The binder covered a largely helical surface of a CARD domain-containing protein from Clupeocephala, where hydrophobic side chains lay bordered by charged ones. All structures and binding effects described here were computed, not measured.

Target sequence: MNKMESSEDSAQFVDKYMPQLIQRVTMVMPIADELLAEDMIHEEMYSNISAARTNQSKMRELFKALHSGGNKVKSTFLSTLRENEPNLVQDLVIALTKSPLYVIVFINYIFFFSHL

Starting binder, a 94-residue minibinder: SNKEKGFKMMLRLFFLIEKIEKMVDNPKNSGHKEKDKKEFKEALEDYKKVGNVQVIKEQKEELEKEAAELGDKLPESAEILKEFAQVAQEVLDQ

The binder's first helix laid Phe7, Met10, Leu11, Phe14 and Phe15 across this surface, while its third helix met the target around Leu101 and Ile104. Each trial changed the template, meaning the best binder so far, initially the starting design.

The first trial combined Gly6Met, Phe7Leu, Lys8Arg and Phe15Tyr, and the computed binding was far weaker. Phe7 had nestled among the target's Leu78, Arg82, Val89 and Tyr109, a site leucine may have underfilled. The variant had no reliable placement, so its contacts could not be read.

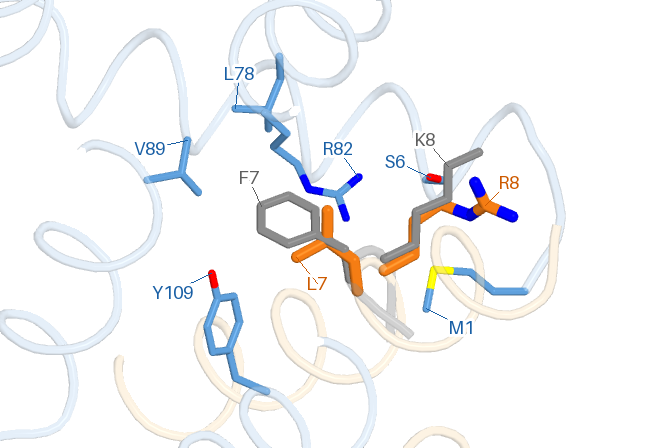
Phe7Leu and Lys8Arg overlaid on the earlier pose near target Ser6, Leu78 and Tyr109, with old side chains gray, new ones orange and target residues blue. Throughout, dashed lines are the polar contacts of just the one model drawn; a bond that most other predictions lack is treated as absent in the text.

Phe7Leu, Leu11Phe, Phe15Leu and Leu63Gln together were very harmful to predicted binding, and again no convincing complex emerged. Leu11 and Phe15 had both rested on the target's Asp9 and Phe13, and Leu63 on its Leu101, so several packing sites were disturbed at once.

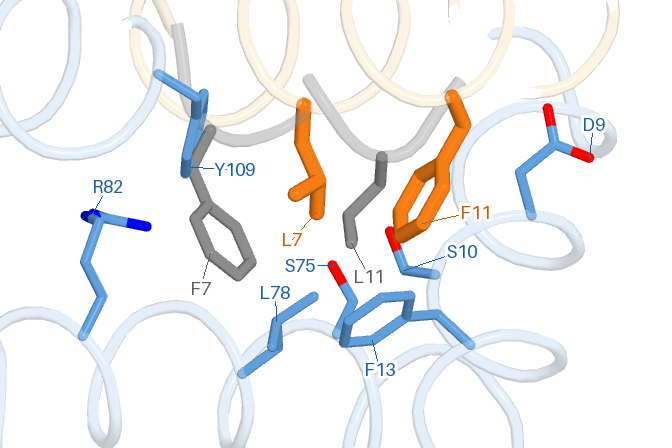
Phe7Leu and Leu11Phe beside target Asp9, Phe13, Leu78 and Tyr109.

Leu13Ile, Phe14Tyr, Phe15Tyr and Val55Ile were predicted to reduce binding. Tyr14 hydrogen-bonded to the target's Lys16 and Lys98, Tyr15 bonded to its Phe13 backbone, and both isoleucines still touched its Ile104. The new bonds may not have repaid the cost of taking hydroxyls out of water, and binder Met10 also lost target Tyr109.

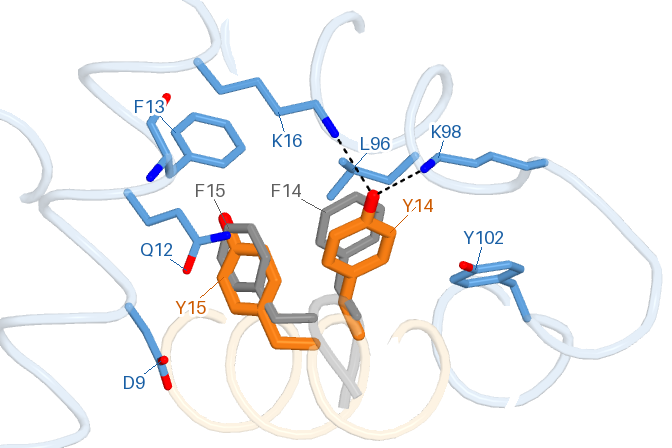
Phe14Tyr and Phe15Tyr beside target Phe13, Lys16, Lys98 and Tyr102.

The variant with Glu4Asp and Tyr47Val, modelled on the target, seemed a weaker binder. The shorter Asp4 kept the salt bridge to the target's Arg82 but lost the hydrogen bond to its Ser79. On the second helix, Val47 only grazed target Ile104 and Asn108, against which the tyrosine had packed.

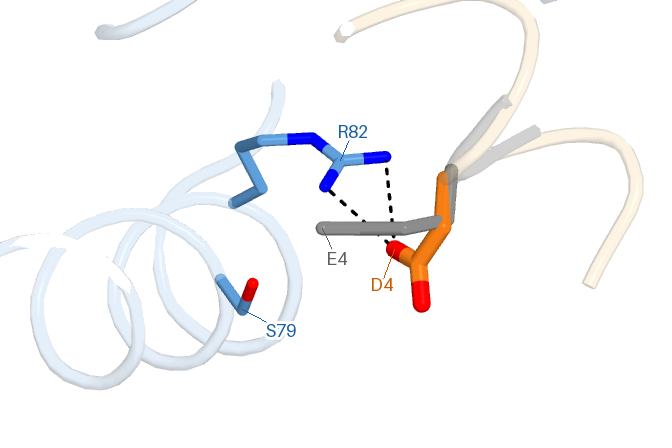
Glu4Asp beside target Ser79 and Arg82.

With Glu4Tyr and Phe7Lys, the binder likely ranked far below the template, and its position was uncertain. The pair removed the acidic partner of the target's Arg82 and put a positive charge in the mostly hydrophobic site beside it, both plausible penalties.

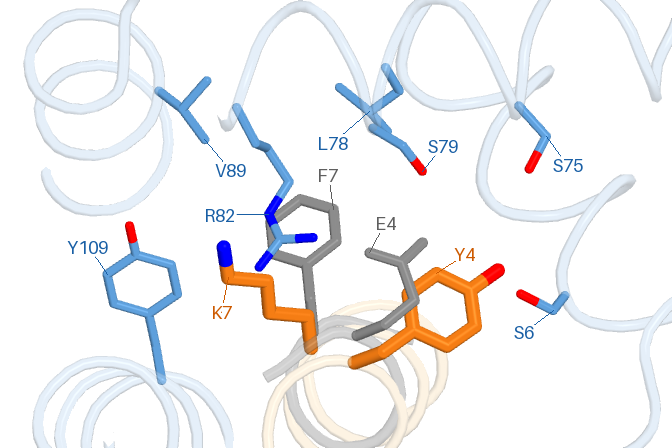
Phe7Lys and Glu4Tyr overlaid on the earlier pose near target Ser79, Arg82 and Val89.

With Leu11Thr, Glu58Gln, Gln59Ala and Glu62Lys, predicted recognition was much poorer, with no dependable pose. Threonine offered the target's Phe13 less hydrophobic surface, and alanine could not reproduce Gln59's hydrogen bonds to the target backbone at Leu101 and Ile104. Either might have mattered.

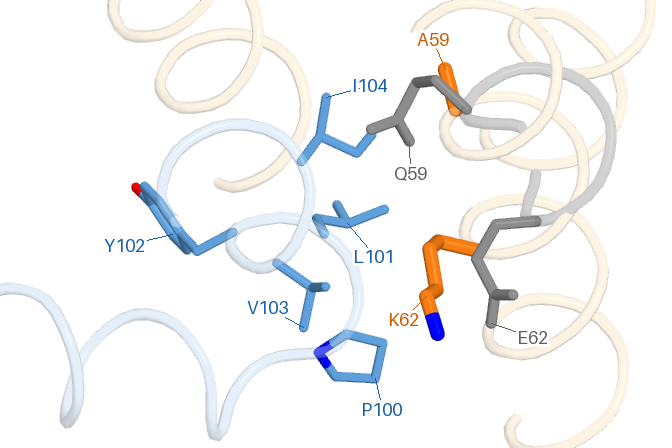
Glu62Lys and Gln59Ala beside target Pro100, Leu101 and Ile104.

For Phe7Tyr with Phe14Tyr, the computed binding was far weaker and the complex ill defined. An earlier variant had held a pose with Tyr14, which cast suspicion on Tyr7, whose hydroxyl may have sat poorly near the target's Leu78 and Val89.

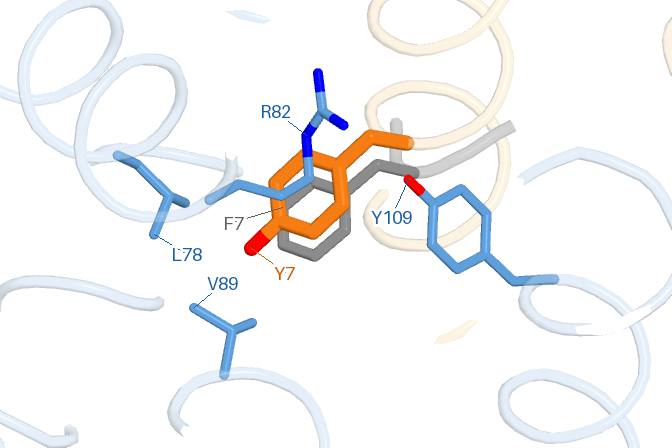
Phe7Tyr beside target Leu78, Arg82, Val89 and Tyr109.

Phe15His and Ile17Thr were harmful to modelled binding. His15 hydrogen-bonded to the target's Asp9 but gave up its Phe13, while Thr17 still met its Leu101 and Tyr102. The binder shifted, and the trade of hydrophobic surface for polar groups apparently did not pay.

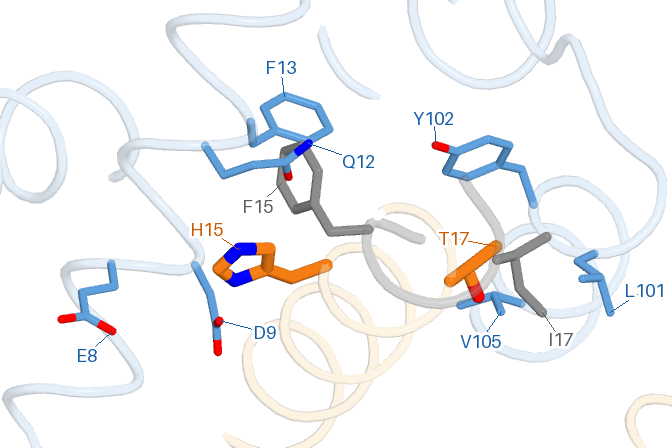
Phe15His and Ile17Thr beside target Asp9, Phe13, Leu101 and Tyr102.

For Phe7Trp with Met10Leu, the prediction was essentially unchanged binding, and the template was kept. Trp7 preserved the phenylalanine's contacts and added the target's Val93, while Leu10 left that valine and Val105 for target Asn108 and Phe113. The site around position 7 seemed to accept a larger aromatic, although opposing effects could have cancelled.

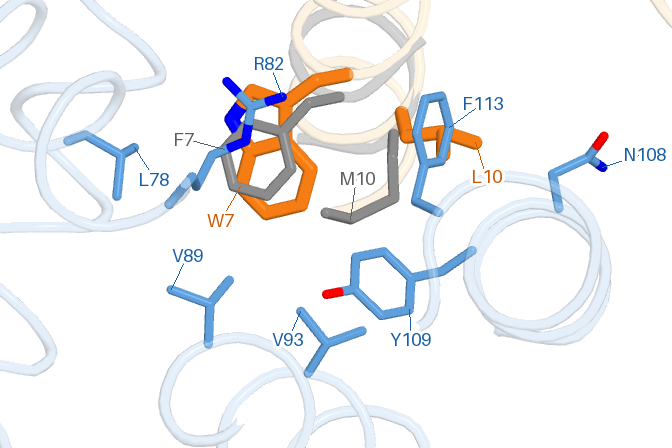
Phe7Trp and Met10Leu beside target Leu78, Val93, Tyr109 and Phe113.

The Leu11Phe and Ile17Pro variant looked far weaker in the model and could not be placed reliably. Proline lacks the amide hydrogen a helix needs, so it may have distorted the main binding helix, while the bulkier Phe11 may have crowded the target's Phe13.

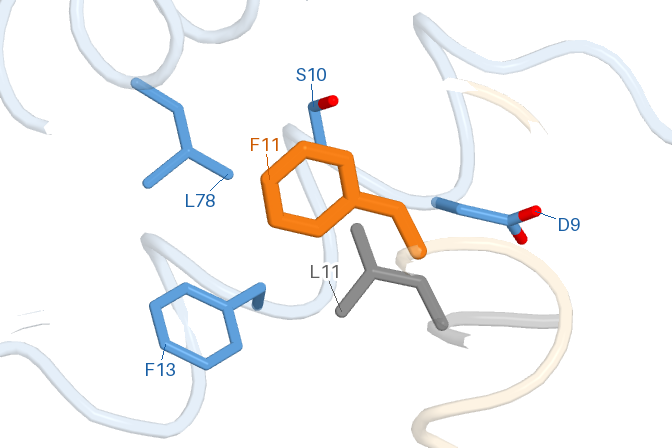
Leu11Phe beside target Asp9, Ser10, Phe13 and Leu78.

Phe7His, Leu44Ile, Gln59Arg and Glu62Met likely put the binder far below the template. No trustworthy pose remained to explain it, but His7 brought polarity into a mostly hydrophobic site, and Arg59 brought charge where glutamine had packed against the target's Val103 and Ile104.

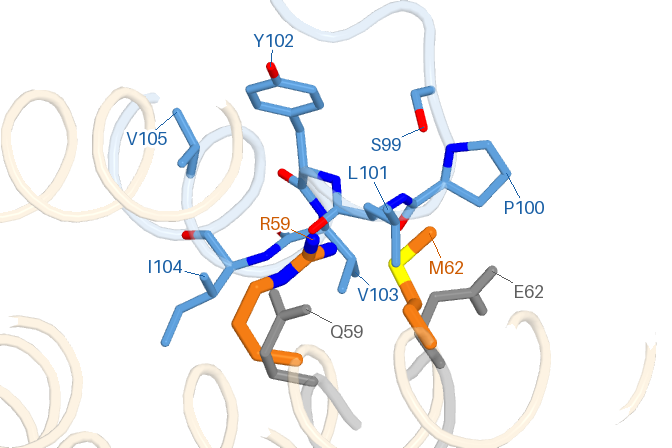
Gln59Arg and Glu62Met overlaid on the earlier pose near target Leu101, Val103 and Ile104.

Phe15Tyr, Val55Ile, Glu62Lys and Glu66Val made predicted recognition much poorer. As the binder shifted, Tyr15 lost the target's Phe13, Lys62 its Val103 and Val66 its Leu101, although Ile55 found new neighbours. The salt bridge from binder Glu18 to target Lys16 also went, so the losses spanned both contacting helices.

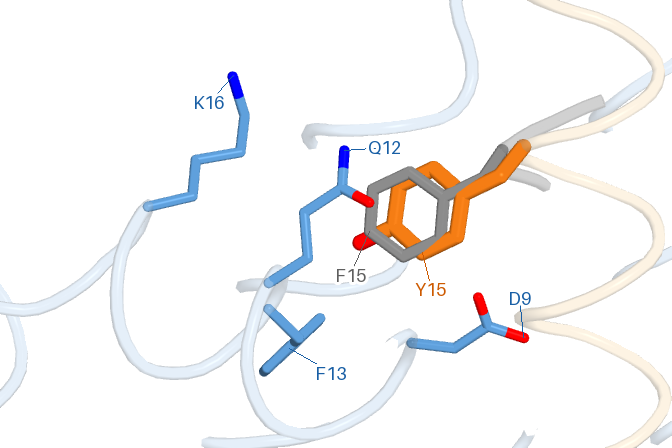
Phe15Tyr beside target Asp9, Gln12, Phe13 and Lys16.

Weaker binding was computed for Glu18Tyr with Glu62Ile. Tyr18 exchanged the salt bridge to the target's Lys16 for a backbone hydrogen bond with its Tyr102, and Ile62 moved from target Val103 to Ile104. In the shifted pose, binder Arg12 also lost its bridge to target Asp9, suggesting that these peripheral charge pairs had been useful.

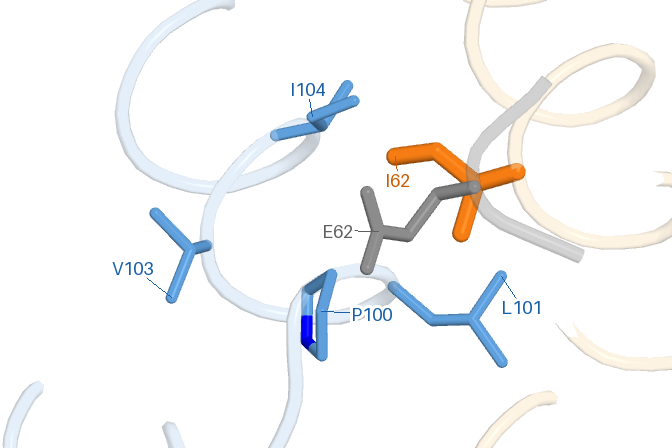
Glu62Ile beside target Pro100, Leu101, Val103 and Ile104.

Arg12Lys, Asn52Ala, Leu70Ala and Ala78Lys were detrimental to predicted binding. Lys12 touched the target's Asp9 without keeping the salt bridge, and although Ala52 gained target Phe112, several binder residues slipped off target Ile104. Positions 70 and 78 made no lasting contact, so any effect there was probably indirect.

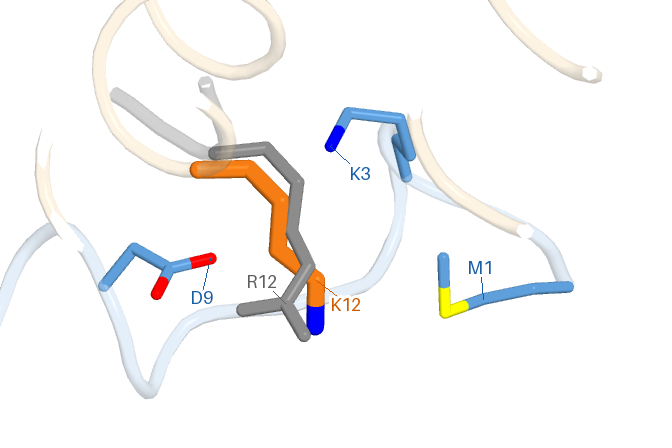
Arg12Lys beside target Met1, Lys3 and Asp9.

Glu4Thr, Phe14Ile, Phe15Gln and Glu18Trp were predicted to reduce binding sharply, leaving no credible pose. They removed the acids paired with the target's Arg82 and Lys16 along with two aromatic rings, too much at once to blame any one change.

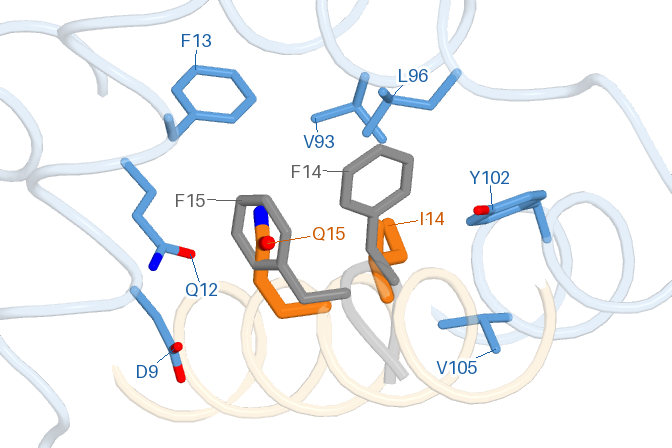
Phe14Ile and Phe15Gln beside target Phe13, Leu96, Tyr102 and Val105.

The variant with Phe14Ile and Gln59Leu, modelled in the complex, seemed a stronger binder and became the template. Ile14 released the target's Lys16 but kept its Leu96, Tyr102 and Val105. Leu59 gave up glutamine's hydrogen bonds to the backbone and packed against target Leu101, Ile104 and Val105. The binder shifted, bringing its Leu13 onto target Val105 as well. Aliphatic side chains plausibly fitted this greasy stretch better, though neither change was tested alone.

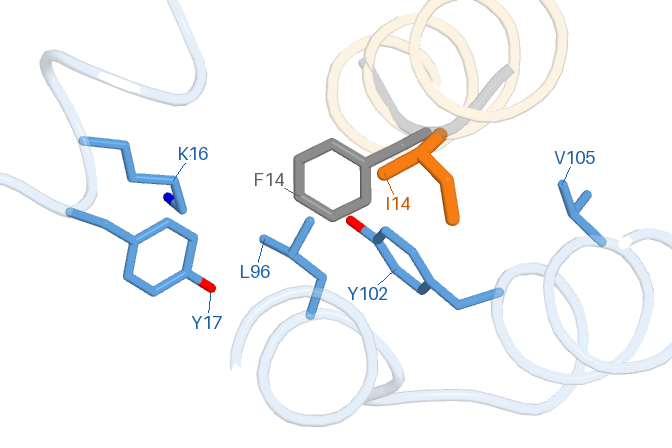
Phe14Ile beside target Lys16, Leu96, Tyr102 and Val105.

With Glu4Asp, Met23Ala, Tyr47Val and Glu79Lys, the binder likely ranked above this new template, and all four were carried forward. Asp4 now held both the target's Ser79 and Arg82, and Val47 kept the contact with target Phe113 that tyrosine had made after the shift. Binder Glu21 also regained a hydrogen bond to target Tyr102. Glu4Asp and Tyr47Val had fared worse earlier, so the altered pose may have accommodated them, or Ala23 and Lys79, both clear of the target, may have helped indirectly.

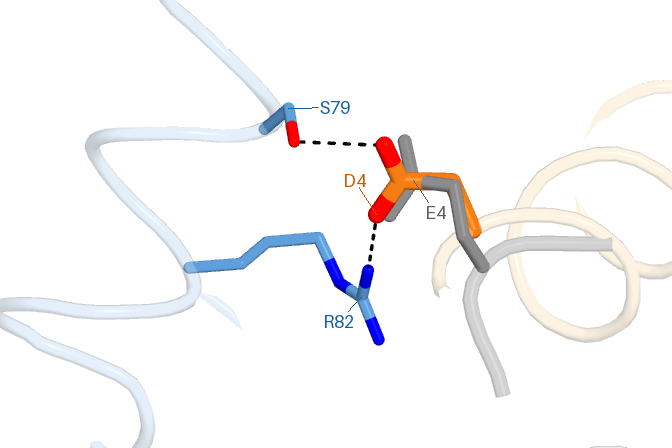
Glu4Asp beside target Ser79 and Arg82.

With Leu11Met and Asn52Gln, predicted recognition was far poorer than in the template. Met11 kept the target's Phe13 but lost its Asp9. In the loop, Gln52 still packed against target Phe112 and Phe113 but lost asparagine's hydrogen bond to target Asn108, perhaps because it was too long.

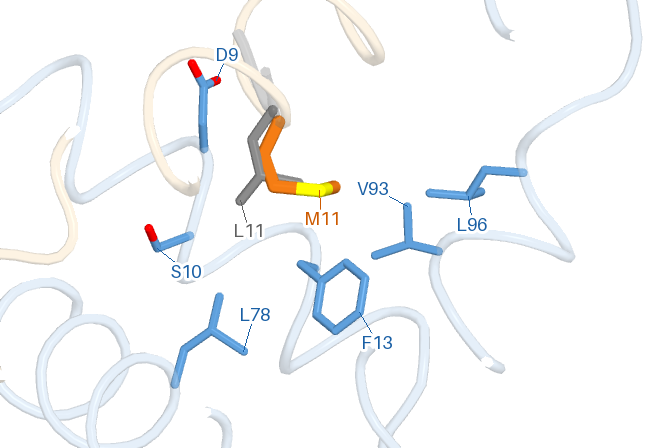
Leu11Met beside target Asp9, Phe13 and Leu78.

For Asn52Lys with Glu58Tyr, the computed binding was far weaker. Both positions kept their packing, but both lost hydrogen bonds to the target's Asn108, and binder Ile14 came away from target Val105. Like the preceding trial, this suggested that polar partners for that asparagine mattered in the shifted pose.

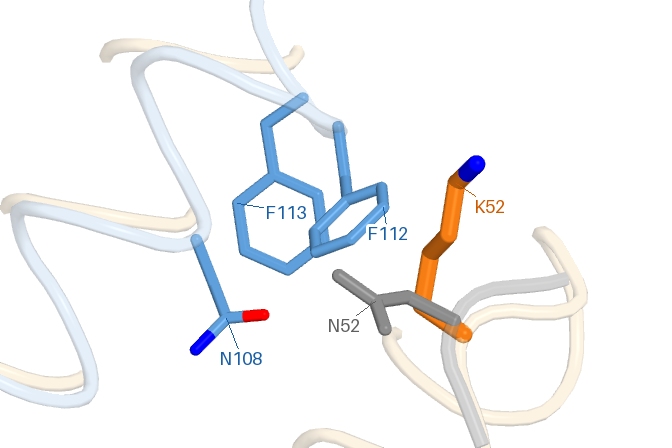
Asn52Lys beside target Asn108, Phe112 and Phe113.

The best design overall carried Glu4Asp, Phe14Ile, Met23Ala, Tyr47Val, Gln59Leu and Glu79Lys. It was predicted to bind far better than the starting design, with a confidently modelled interface.

Final binder: SNKDKGFKMMLRLIFLIEKIEKAVDNPKNSGHKEKDKKEFKEALEDVKKVGNVQVIKELKEELEKEAAELGDKLPESAKILKEFAQVAQEVLDQ

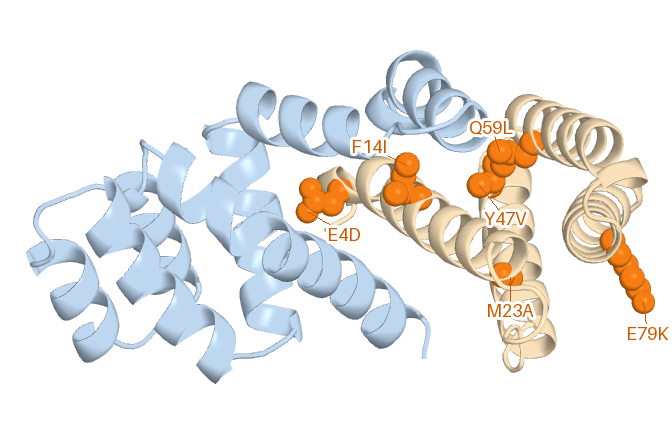
The final complex, with the target pale blue, the binder pale orange and the side chains that differ from the start as orange spheres.

Taken together, the predictions favored a hydrophobic core carried by the binder's first and third helices. Position 7 suited phenylalanine, or possibly tryptophan, among the target's Leu78, Val89 and Tyr109, and Leu11 and Phe15 covered target Phe13. Aliphatic Ile14, Ile17 and Leu59 gathered around target Val105, supported by Met10 and Leu13. Around this core, the models favored acids at binder positions 4 and 18 for target Arg82 and Lys16, and Asn52 and Glu58 for target Asn108.

They disfavored variants with smaller or more polar side chains at position 7, replacements for Leu11 or Phe15, proline in the first helix, or longer side chains at 52. Because the changes always came in groups, these preferences remained inferences, and some seemed to depend on how the binder sat on the target.